Researcher: The target is a bacterial PIN domain nuclease, and the starting design is a 63-residue minibinder.

Target sequence: MNILLDTHTLIWFLEGSDNLSQIALQLIEDDKNTCHVSIVSIWEIAIKVSLKKMEMKIPFEKLSLLIWENGFQILPIEFSHTLKLISLPFHHNDPFDRLLITQSIVENMYIISKDSSFKLYDVRQLW

Starting design: MELDLDKDMKDFDIMFRIYFDSQGYEDPEEFRSAYKRARERMREFFREFRELQEERRRRRRRA

Predicted complex (target, then binder):
């Protein structure tokens, strides 16, 4: 299946964190699944680390190699995603989450996320 | 699979402004300093990822 990782899921996986659920870990490591990382997540990390709003054990400069080594596919932003965002119900204010939700819907992907706010949307969330 | 650097950097600039404004920051120096760092990080990410893709293409042609 095609799976989109949210930003924290990506970070926790790359760091080997115990915060990652056992279900999420099994899904990411299953070679029958294709894992996608949105460019939006890379934006979020770059922005928040630079504003000192986020700390990671992994230096930012290692993200490209780690994503590549794990065979994760980078999902870019397309016009269809921005069109869907216009019609997305405004249940919360996080602009990164809203874009990830939009991409999950448009691309018909499952999304691995612990964030309970995703329940308000018509997404196929796994955790 | 192929990232468009000019487009992706324009989208990044928009998202940085949206996020910065949403956090209530009012210090112009903090904005400019963080923006410069974040933008450089994004350009380096794109450069490195593209190099990894090109190296794989070269190895496949030689093999």
């Amino acid at each position: 299946m095609n799976i989109l990782l949210d930003t924290h899921t990506l970070i926790w996986f790359l760091e080997g964190s115990d915060n990652l659920s056992q279900i999420a870990l099994q899904l990411i490591e299953d070679d029958k699944n294709t894992c996608h990382v949105s460019i939006v997540s890379i934006w979020e990390i770059a922005i928040k680390v630079s504003l000192k709003k986020m700390e990671m054990k992994i230096p930012f400069e290692k993200l490209s190699l780690l994503i590549w080594e794990n065979g994760f596919q980078i999902l870019p932003i397309e016009f269809s995603h921005t069109l869907k965002l216009i019609s997305l119900p405004f249940h919360h204010n996080d602009p990164f989450d809203r874009l990830l939700i939009t991409q999950s819907i448009v691309e018909n992907m499952y999304i691995i996320s612990k964030d309970s706010s995703f329940k308000l949307y018509d997404v196929r969330q796994l955790w | 699979m192929e990232l468009d650097l000019d487009k992706d950097m324009k989208d990044f600039d928009i998202m940085f402004r949206i996020y910065f404004d949403s956090q209530g920051y009012e210090d112009p120096e903090e904005f400019r300093s963080a923006y410069k760092r974040a933008r450089e990080r994004m350009r380096e990410f794109f450069r490195e990822f593209r190099e990894l893709q090109e190296e794989r293409r070269r190895r496949r042609r030689r093999a």

Where does the binder sit?

Modeller: Its two helices cover a largely hydrophobic, mostly helical surface. The first lies by the target's W43, I47, L51, P95 and F96, and the second runs from the target's S50 past F60 to W68 and I74. Every structure and every effect on binding here is a computed prediction, not a measurement. Each variant is compared with the incumbent, the best design so far.

Researcher: In the binder's first helix, D11 rests against the target's W43. Tell me whether D to A at position 11 improves predicted affinity.

Modeller: No, predicted affinity is steady, and the starting design stays. Alanine still meets W43, so the carboxylate seems dispensable. The binder's K7 also gains a salt bridge to the target's E78, with no evident net benefit.

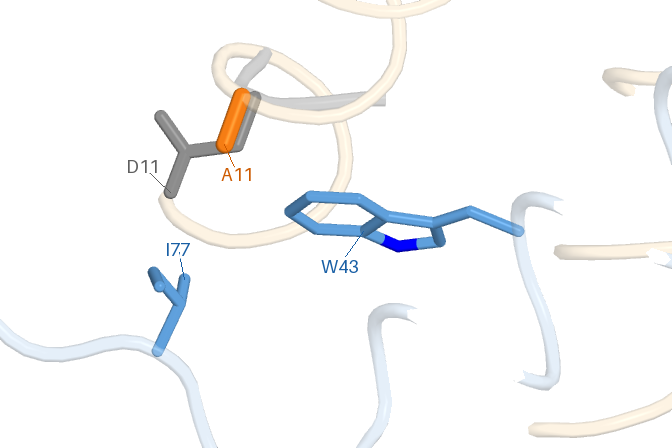
D to A at position 11 beside the target's W43 and I77, with the old side chain gray, the new one orange and target residues blue. These views use one predicted model apiece and draw its polar contacts as dashes; the text goes by what most predictions agree on, which may be fewer bonds.

Researcher: Say we engineer D to Q at position 8, where the first helix only grazes the target's W43. Gain, loss or no real change?

Modeller: A predicted gain, and this variant becomes the incumbent. Q8 lies against the target's P76 and hydrogen bonds to the backbone of I77. The longer, neutral side chain probably suits this loop because its amide can reach and pair with an exposed backbone group.

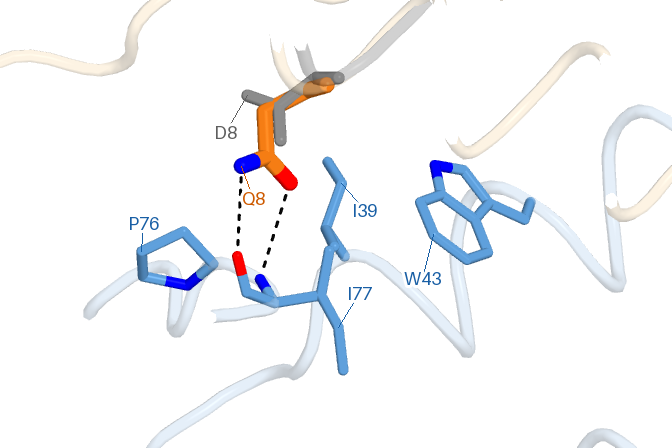
D to Q at position 8, with the target's I39, W43, P76 and I77.

Researcher: Take F to H at position 12, Y to L at 19 and Y to P at 25. F12 touches the target's W43 and I47, Y19 its I47, K48, L51 and F96, and the loop residue Y25 its L51 and K53. Does the combination reduce affinity?

Modeller: Yes, predicted affinity falls sharply, and the binder shifts position. H12 hydrogen bonds to the target's W43 and meets I39 and I77, L19 moves to L85, P95 and L99, and P25 makes no lasting contact. Losing the aromatic cover over I47 and L51 may unseat the binder, but no single edit can be blamed.

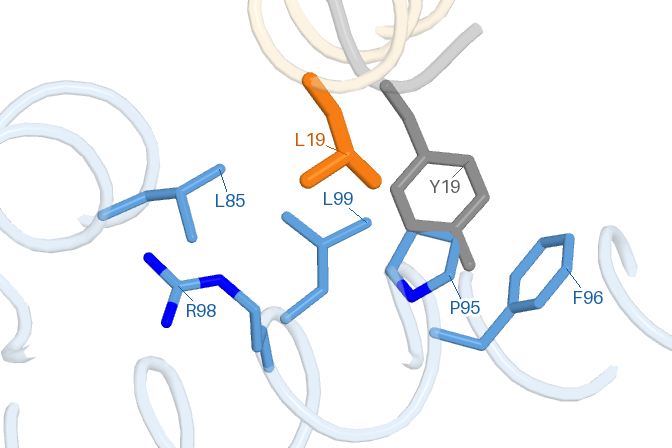
Y to L at position 19, with the old binder overlaid on the new pose, near the target's L85, P95, F96, R98 and L99.

Researcher: L3, in the binder's opening loop, lies on the target's I74 and P76. Indicate whether L to R at position 3 raises, lowers or preserves binding.

Modeller: It lowers predicted binding. Arginine finds no stable partner, and the binder's Q8 loses its hold on the target's P76 and I77. Leucine probably pins this end to a nonpolar patch that suits a charged group poorly.

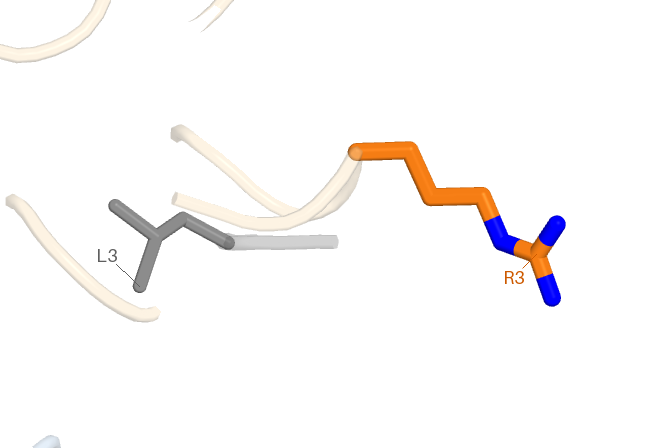
L to R at position 3, with the old binder overlaid on the new pose and no target residue close enough to draw.

Researcher: Consider M to Q at position 1, D to A at 11 and F to W at 49. M1 is free of the target, D11 now touches its W43 and I77, and F49, in the second helix, meets its S64, W68 and I74. Would these strengthen the grip?

Modeller: Yes, predicted binding strengthens, and all three edits enter the incumbent. Q1 stays free, A11 keeps W43, and W49 sits against I67, W68 and I74. The binder's F45 and L52 gain contacts too. The larger ring filling a hydrophobic patch is a plausible cause, since A11 alone changed little earlier, but no variant isolates it.

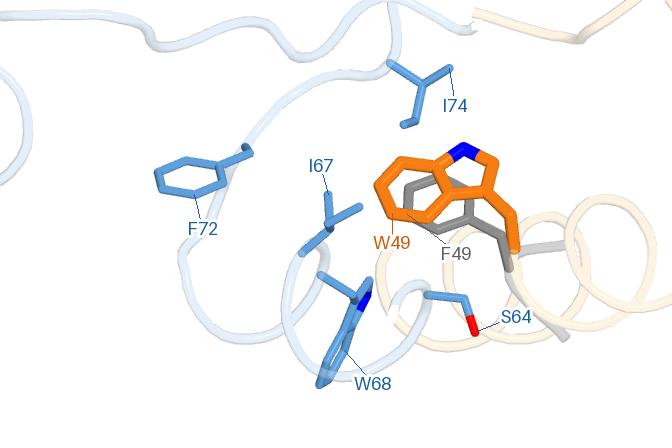
F to W at position 49, with the target's S64, I67, W68, F72 and I74.

Researcher: A34, in the second helix, touches the target's L51. Does A to I at position 34 improve affinity?

Modeller: No, predicted affinity drops. Isoleucine reaches the target's S50 as well as L51, but the binder's Y25 loses the target's K53. The branched side chain may crowd this corner and displace the loop.

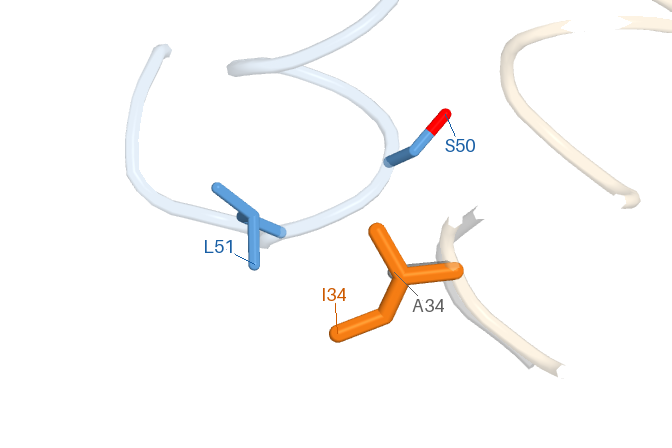
A to I at position 34, with the target's S50 and L51.

Researcher: Say we make M to F at position 15, Q to M at 53 and R to A at 62. M15 nestles among the target's W43, P95, F96 and L99, Q53 brushes its W68, and R62 has no regular partner. Gain, loss or no real change?

Modeller: A predicted loss. All three positions keep much the same contacts, while the binder's F20 loses the target's L51. A rigid ring might fit less well than flexible methionine, but the contacts don't identify a cause.

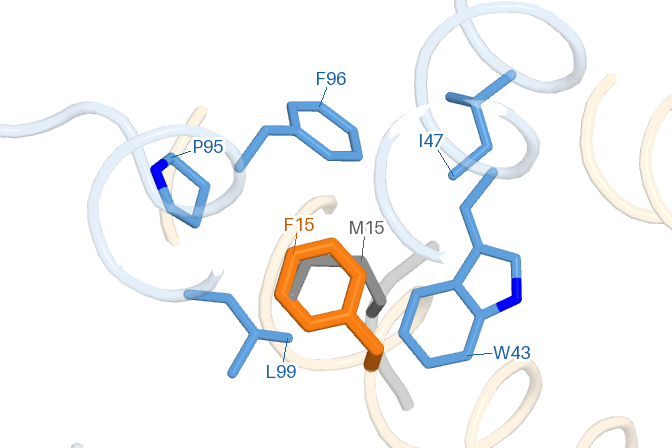
M to F at position 15, with the target's W43, I47, P95, F96 and L99.

Researcher: R41, in the second helix, lies along the target's A46 and F60 and hydrogen bonds to S50. Does R to K at position 41 reduce affinity?

Modeller: No, predicted affinity stays as it is, and we keep arginine. Lysine retains A46 and F60 and trades the S50 bond for a salt bridge with the target's E61. Either the two are comparable or neither matters much.

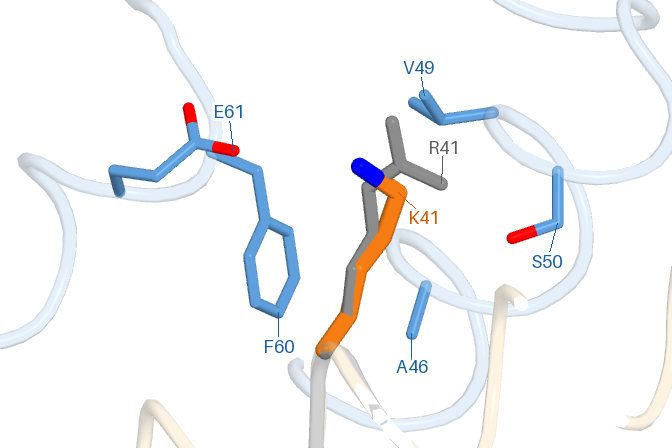
R to K at position 41, with the target's A46, V49, S50, F60 and E61.

Researcher: Combine A to I at position 34, L to M at 52 and R to A at 56. A34 touches the target's L51, L52 its S64, L65 and W68, and R56 its W68. Both L52 and R56 also hydrogen bond with W68. Is binding raised, lowered or preserved?

Modeller: Lowered, in the prediction. M52 and A56 keep their packing partners, but both hydrogen bonds go. I34 again adds the target's S50 while the binder's Y25 loses the target's K53. Since I34 was unfavorable alone, the other edits need not be responsible.

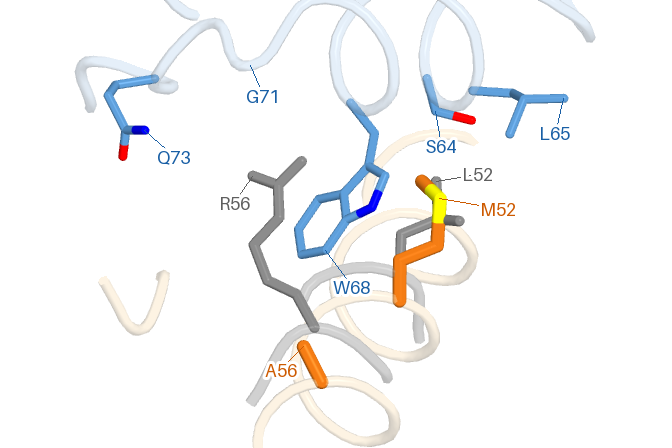
L to M at position 52 and R to A at 56, with the target's S64, L65, W68, G71 and Q73.

Researcher: A38 sits against the target's I47, and its backbone hydrogen bonds to S50. Would A to V at position 38 strengthen the grip?

Modeller: No, the predicted grip weakens. Valine keeps I47 and adds A46, but the S50 bond disappears, as do the contact from the binder's A34 to L51 and the bond from its R56 to W68. The second helix probably needs a small residue here to lie close.

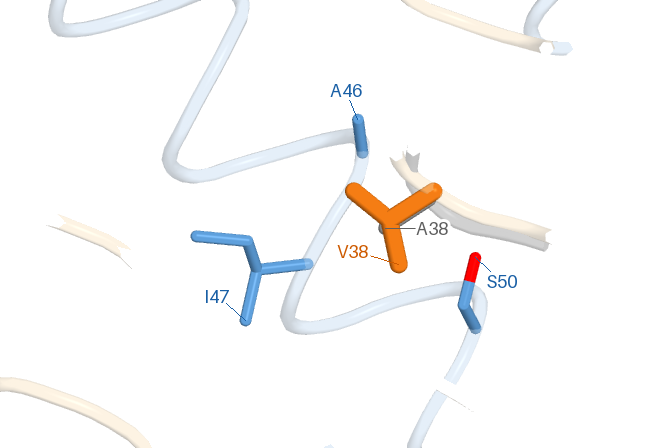
A to V at position 38, with the target's A46, I47 and S50.

Researcher: Take Q to Y at position 8, R to Q at 37 and F to L at 45. Q8 binds the target's P76 and I77, R37 hydrogen bonds to its S50 backbone, and F45 sits among its I39, I42, F60, L63, S64, I67 and I74. Does affinity improve?

Modeller: No, predicted affinity drops steeply. Y8 stays against the loop without the hydrogen bond, Q37 merely skims S50, and L45 retains only I42 and F60. The binder's L3 also loses the target's P76. An underfilled pocket and lost backbone bonds could both contribute, and their shares can't be separated.

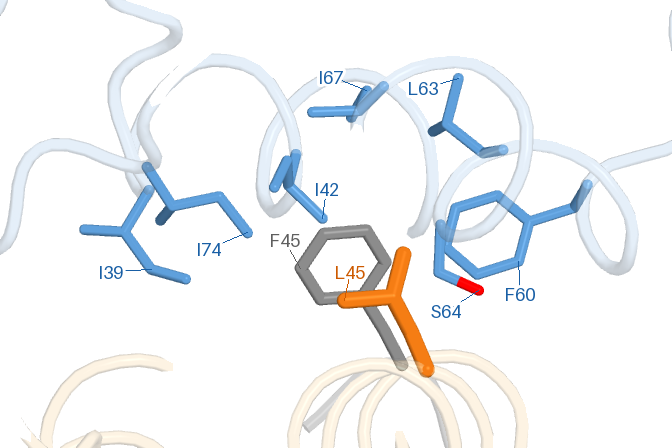
F to L at position 45, with the target's I39, I42, F60, L63, S64, I67 and I74.

Researcher: Say we put in R to Q at position 59, where the end of the second helix glances off the target's W68. Gain, loss or no real change?

Modeller: No real change is predicted, so the incumbent stands. Glutamine has no persistent contact, suggesting that this position lies outside the useful interface.

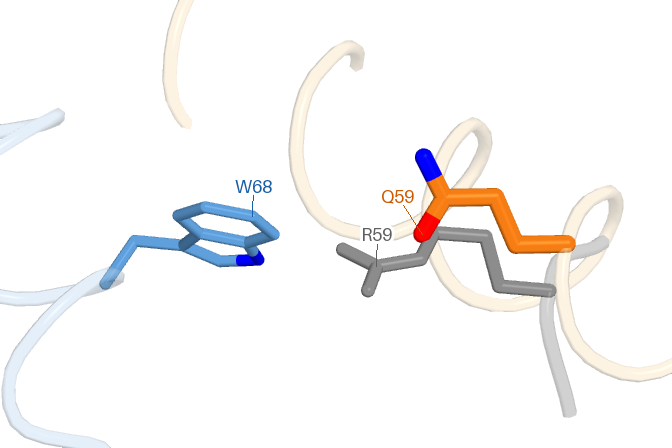
R to Q at position 59, with the target's W68.

Researcher: F12 covers the target's W43 and I47. Does F to L at position 12, by itself, reduce affinity?

Modeller: Yes, it reduces predicted affinity. Leucine keeps W43 but trades I47 for I39 and I77. Contacts around it rearrange, with the binder's A11 and M15 losing W43 and its Y19 losing I47. The flat ring probably seats the first helix in a way that hydrophobicity alone cannot.

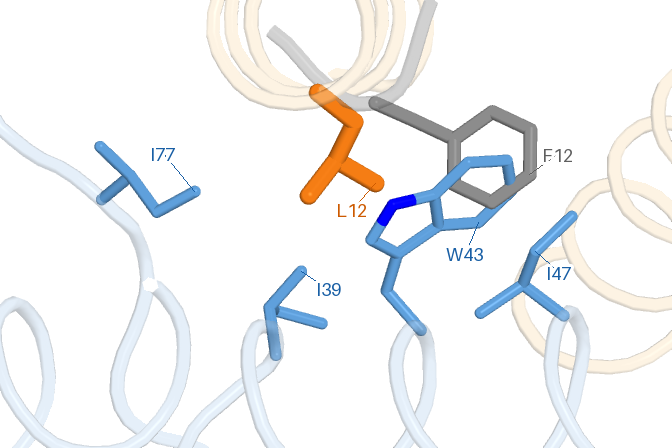
F to L at position 12, with the target's I39, W43, I47 and I77.

Researcher: M42, in the second helix, meets the target's I39, I42, W43 and A46. Indicate whether M to F at position 42 raises, lowers or preserves binding.

Modeller: It preserves predicted binding, and methionine stays. The ring keeps all but A46, while the binder's F45 loses I39. This spot seems to accept either hydrophobic side chain without rewarding extra bulk.

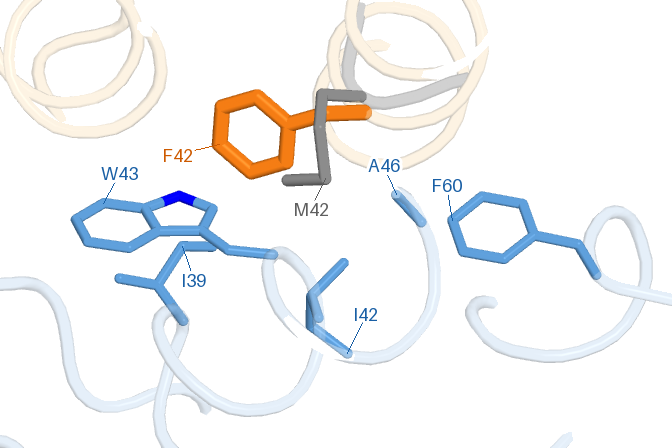
M to F at position 42, with the target's I39, I42, W43, A46 and F60.

Researcher: Consider F to L at position 20, M to Y at 42 and L to F at 52. F20 touches the target's L51, M42 its I39, I42, W43 and A46, and L52 its S64, L65 and W68. Would these strengthen the grip?

Modeller: No, the modelled grip weakens. L20 keeps L51, Y42 loses A46 but hydrogen bonds to W43, and F52 keeps its neighbors without the backbone bond to W68. The binder's Q8 loses the target's P76 and I77, and its Y25 loses L51. Phenylalanine was tolerated at 42, so the hydroxyl or the other edits are likelier causes than the ring.

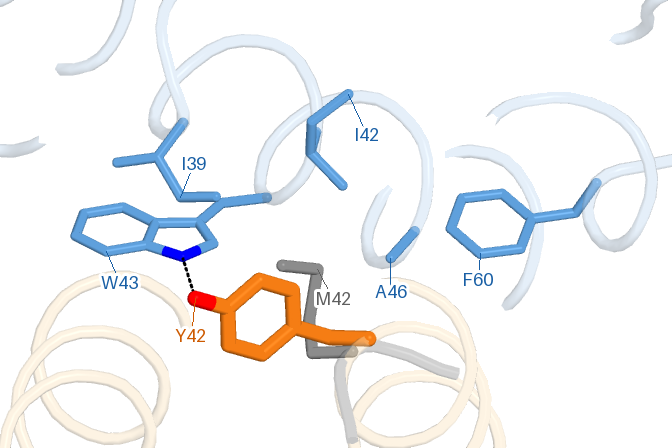
M to Y at position 42, with the target's I39, I42, W43, A46 and F60.

Researcher: Take F to L at position 12, F to R at 16 and E to L at 48. F12 covers the target's W43 and I47, F16 also touches I47, and E48 hydrogen bonds to its S64. Does affinity improve?

Modeller: No, computed affinity drops. L12 meets I39 and W43, with a backbone bond to the latter, and R16 turns to W43, so both leave I47. L48 cannot hydrogen bond through its side chain and only brushes E61 and S64. Uncovering I47 may matter, but L12 was unfavorable alone, so the others' effects are uncertain.

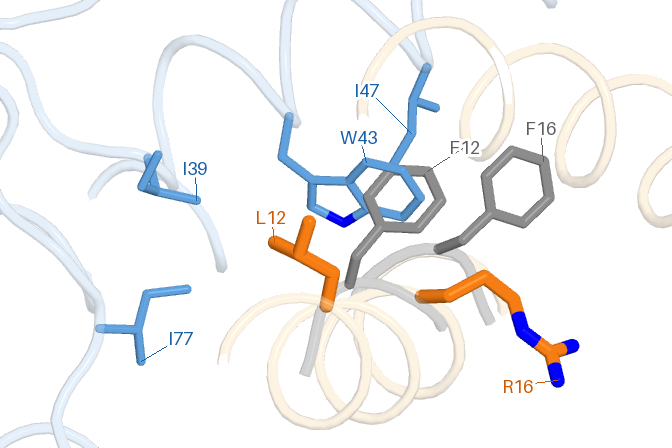
F to L at position 12 and F to R at 16, with the target's I39, W43, I47 and I77.

Researcher: Say we make R to S at position 41, where arginine contacts the target's A46, F60 and S50. Gain, loss or no real change?

Modeller: No real change in the prediction, and arginine stays. Serine touches only F60, and the backbone bond to S50 passes from the binder's A38 to its A34. Together with the lysine variant, this suggests that neither length nor charge is essential here.

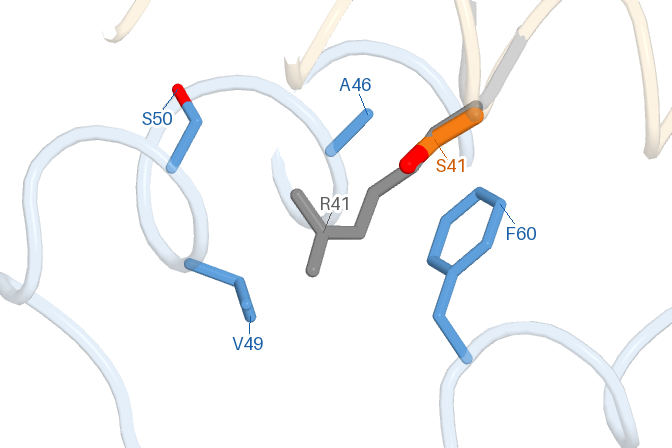
R to S at position 41, with the target's A46, V49, S50 and F60.

Researcher: A11 rests on the target's W43. Does A to Q at position 11 reduce affinity?

Modeller: No, predicted affinity is about the same, so we keep alanine. Glutamine holds W43 and also reaches I77. Aspartate, alanine and glutamine all seem acceptable, as one might expect at an interface's edge.

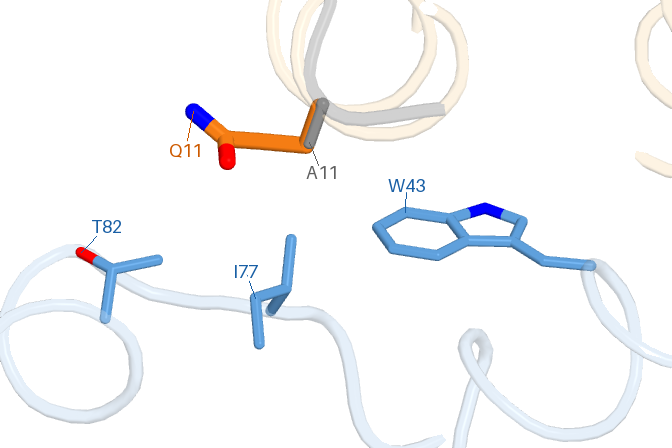
A to Q at position 11, with the target's W43, I77 and T82.

Researcher: Y25, in the loop between the helices, lies against the target's L51 and K53 and hydrogen bonds to K53. Does Y to F at position 25 raise, lower or preserve binding?

Modeller: It preserves predicted binding, and tyrosine stays. Phenylalanine keeps both neighbors without the hydrogen bond, so the hydroxyl appears to add little.

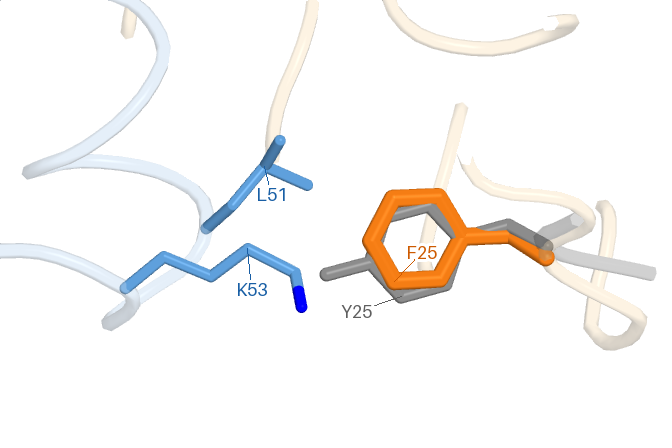
Y to F at position 25, with the target's L51 and K53.

Researcher: Which design is best overall?

Modeller: The incumbent with M to Q at position 1, D to Q at 8, D to A at 11 and F to W at 49. It is predicted to bind better than the start, with a confidently modelled interface.

Final design: QELDLDKQMKAFDIMFRIYFDSQGYEDPEEFRSAYKRARERMREFFREWRELQEERRRRRRRA

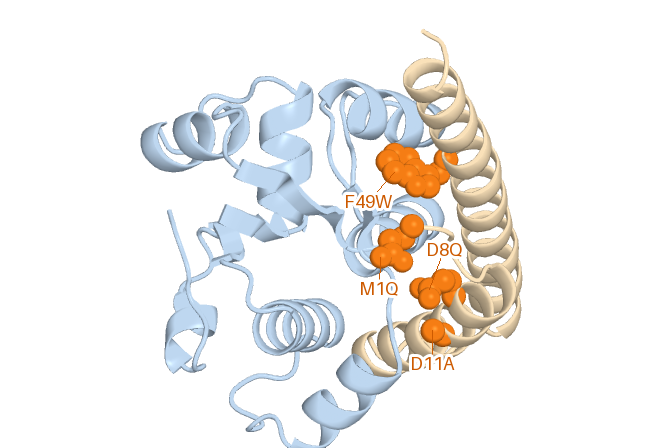
The final complex, with the target pale blue, the binder pale orange and side chains that differ from the start as orange spheres.

Researcher: What does this target want from a binder?

Modeller: The predictions favor broad hydrophobic cover with close-fitting shapes. Single edits support the binder's F12 over the target's W43 and I47, its L3 on I74 and P76, and its Q8 bonding to the I77 backbone. They also favor small alanines at binder positions 34 and 38, where the second helix passes close to the target.

The binder's M15, Y19, F45 and W49 make extensive nonpolar contacts and look worth keeping, though that evidence comes from combined edits. Binder position 42 accepts methionine or phenylalanine, 25 accepts tyrosine or phenylalanine, and 11, 41 and 59 tolerate the substitutions tried.

The predictions argue against arginine at binder position 3, leucine at 12, branched bulk at 34 or 38, and stripping several aromatic side chains at once. They also caution against valuing a new contact without checking what it displaces.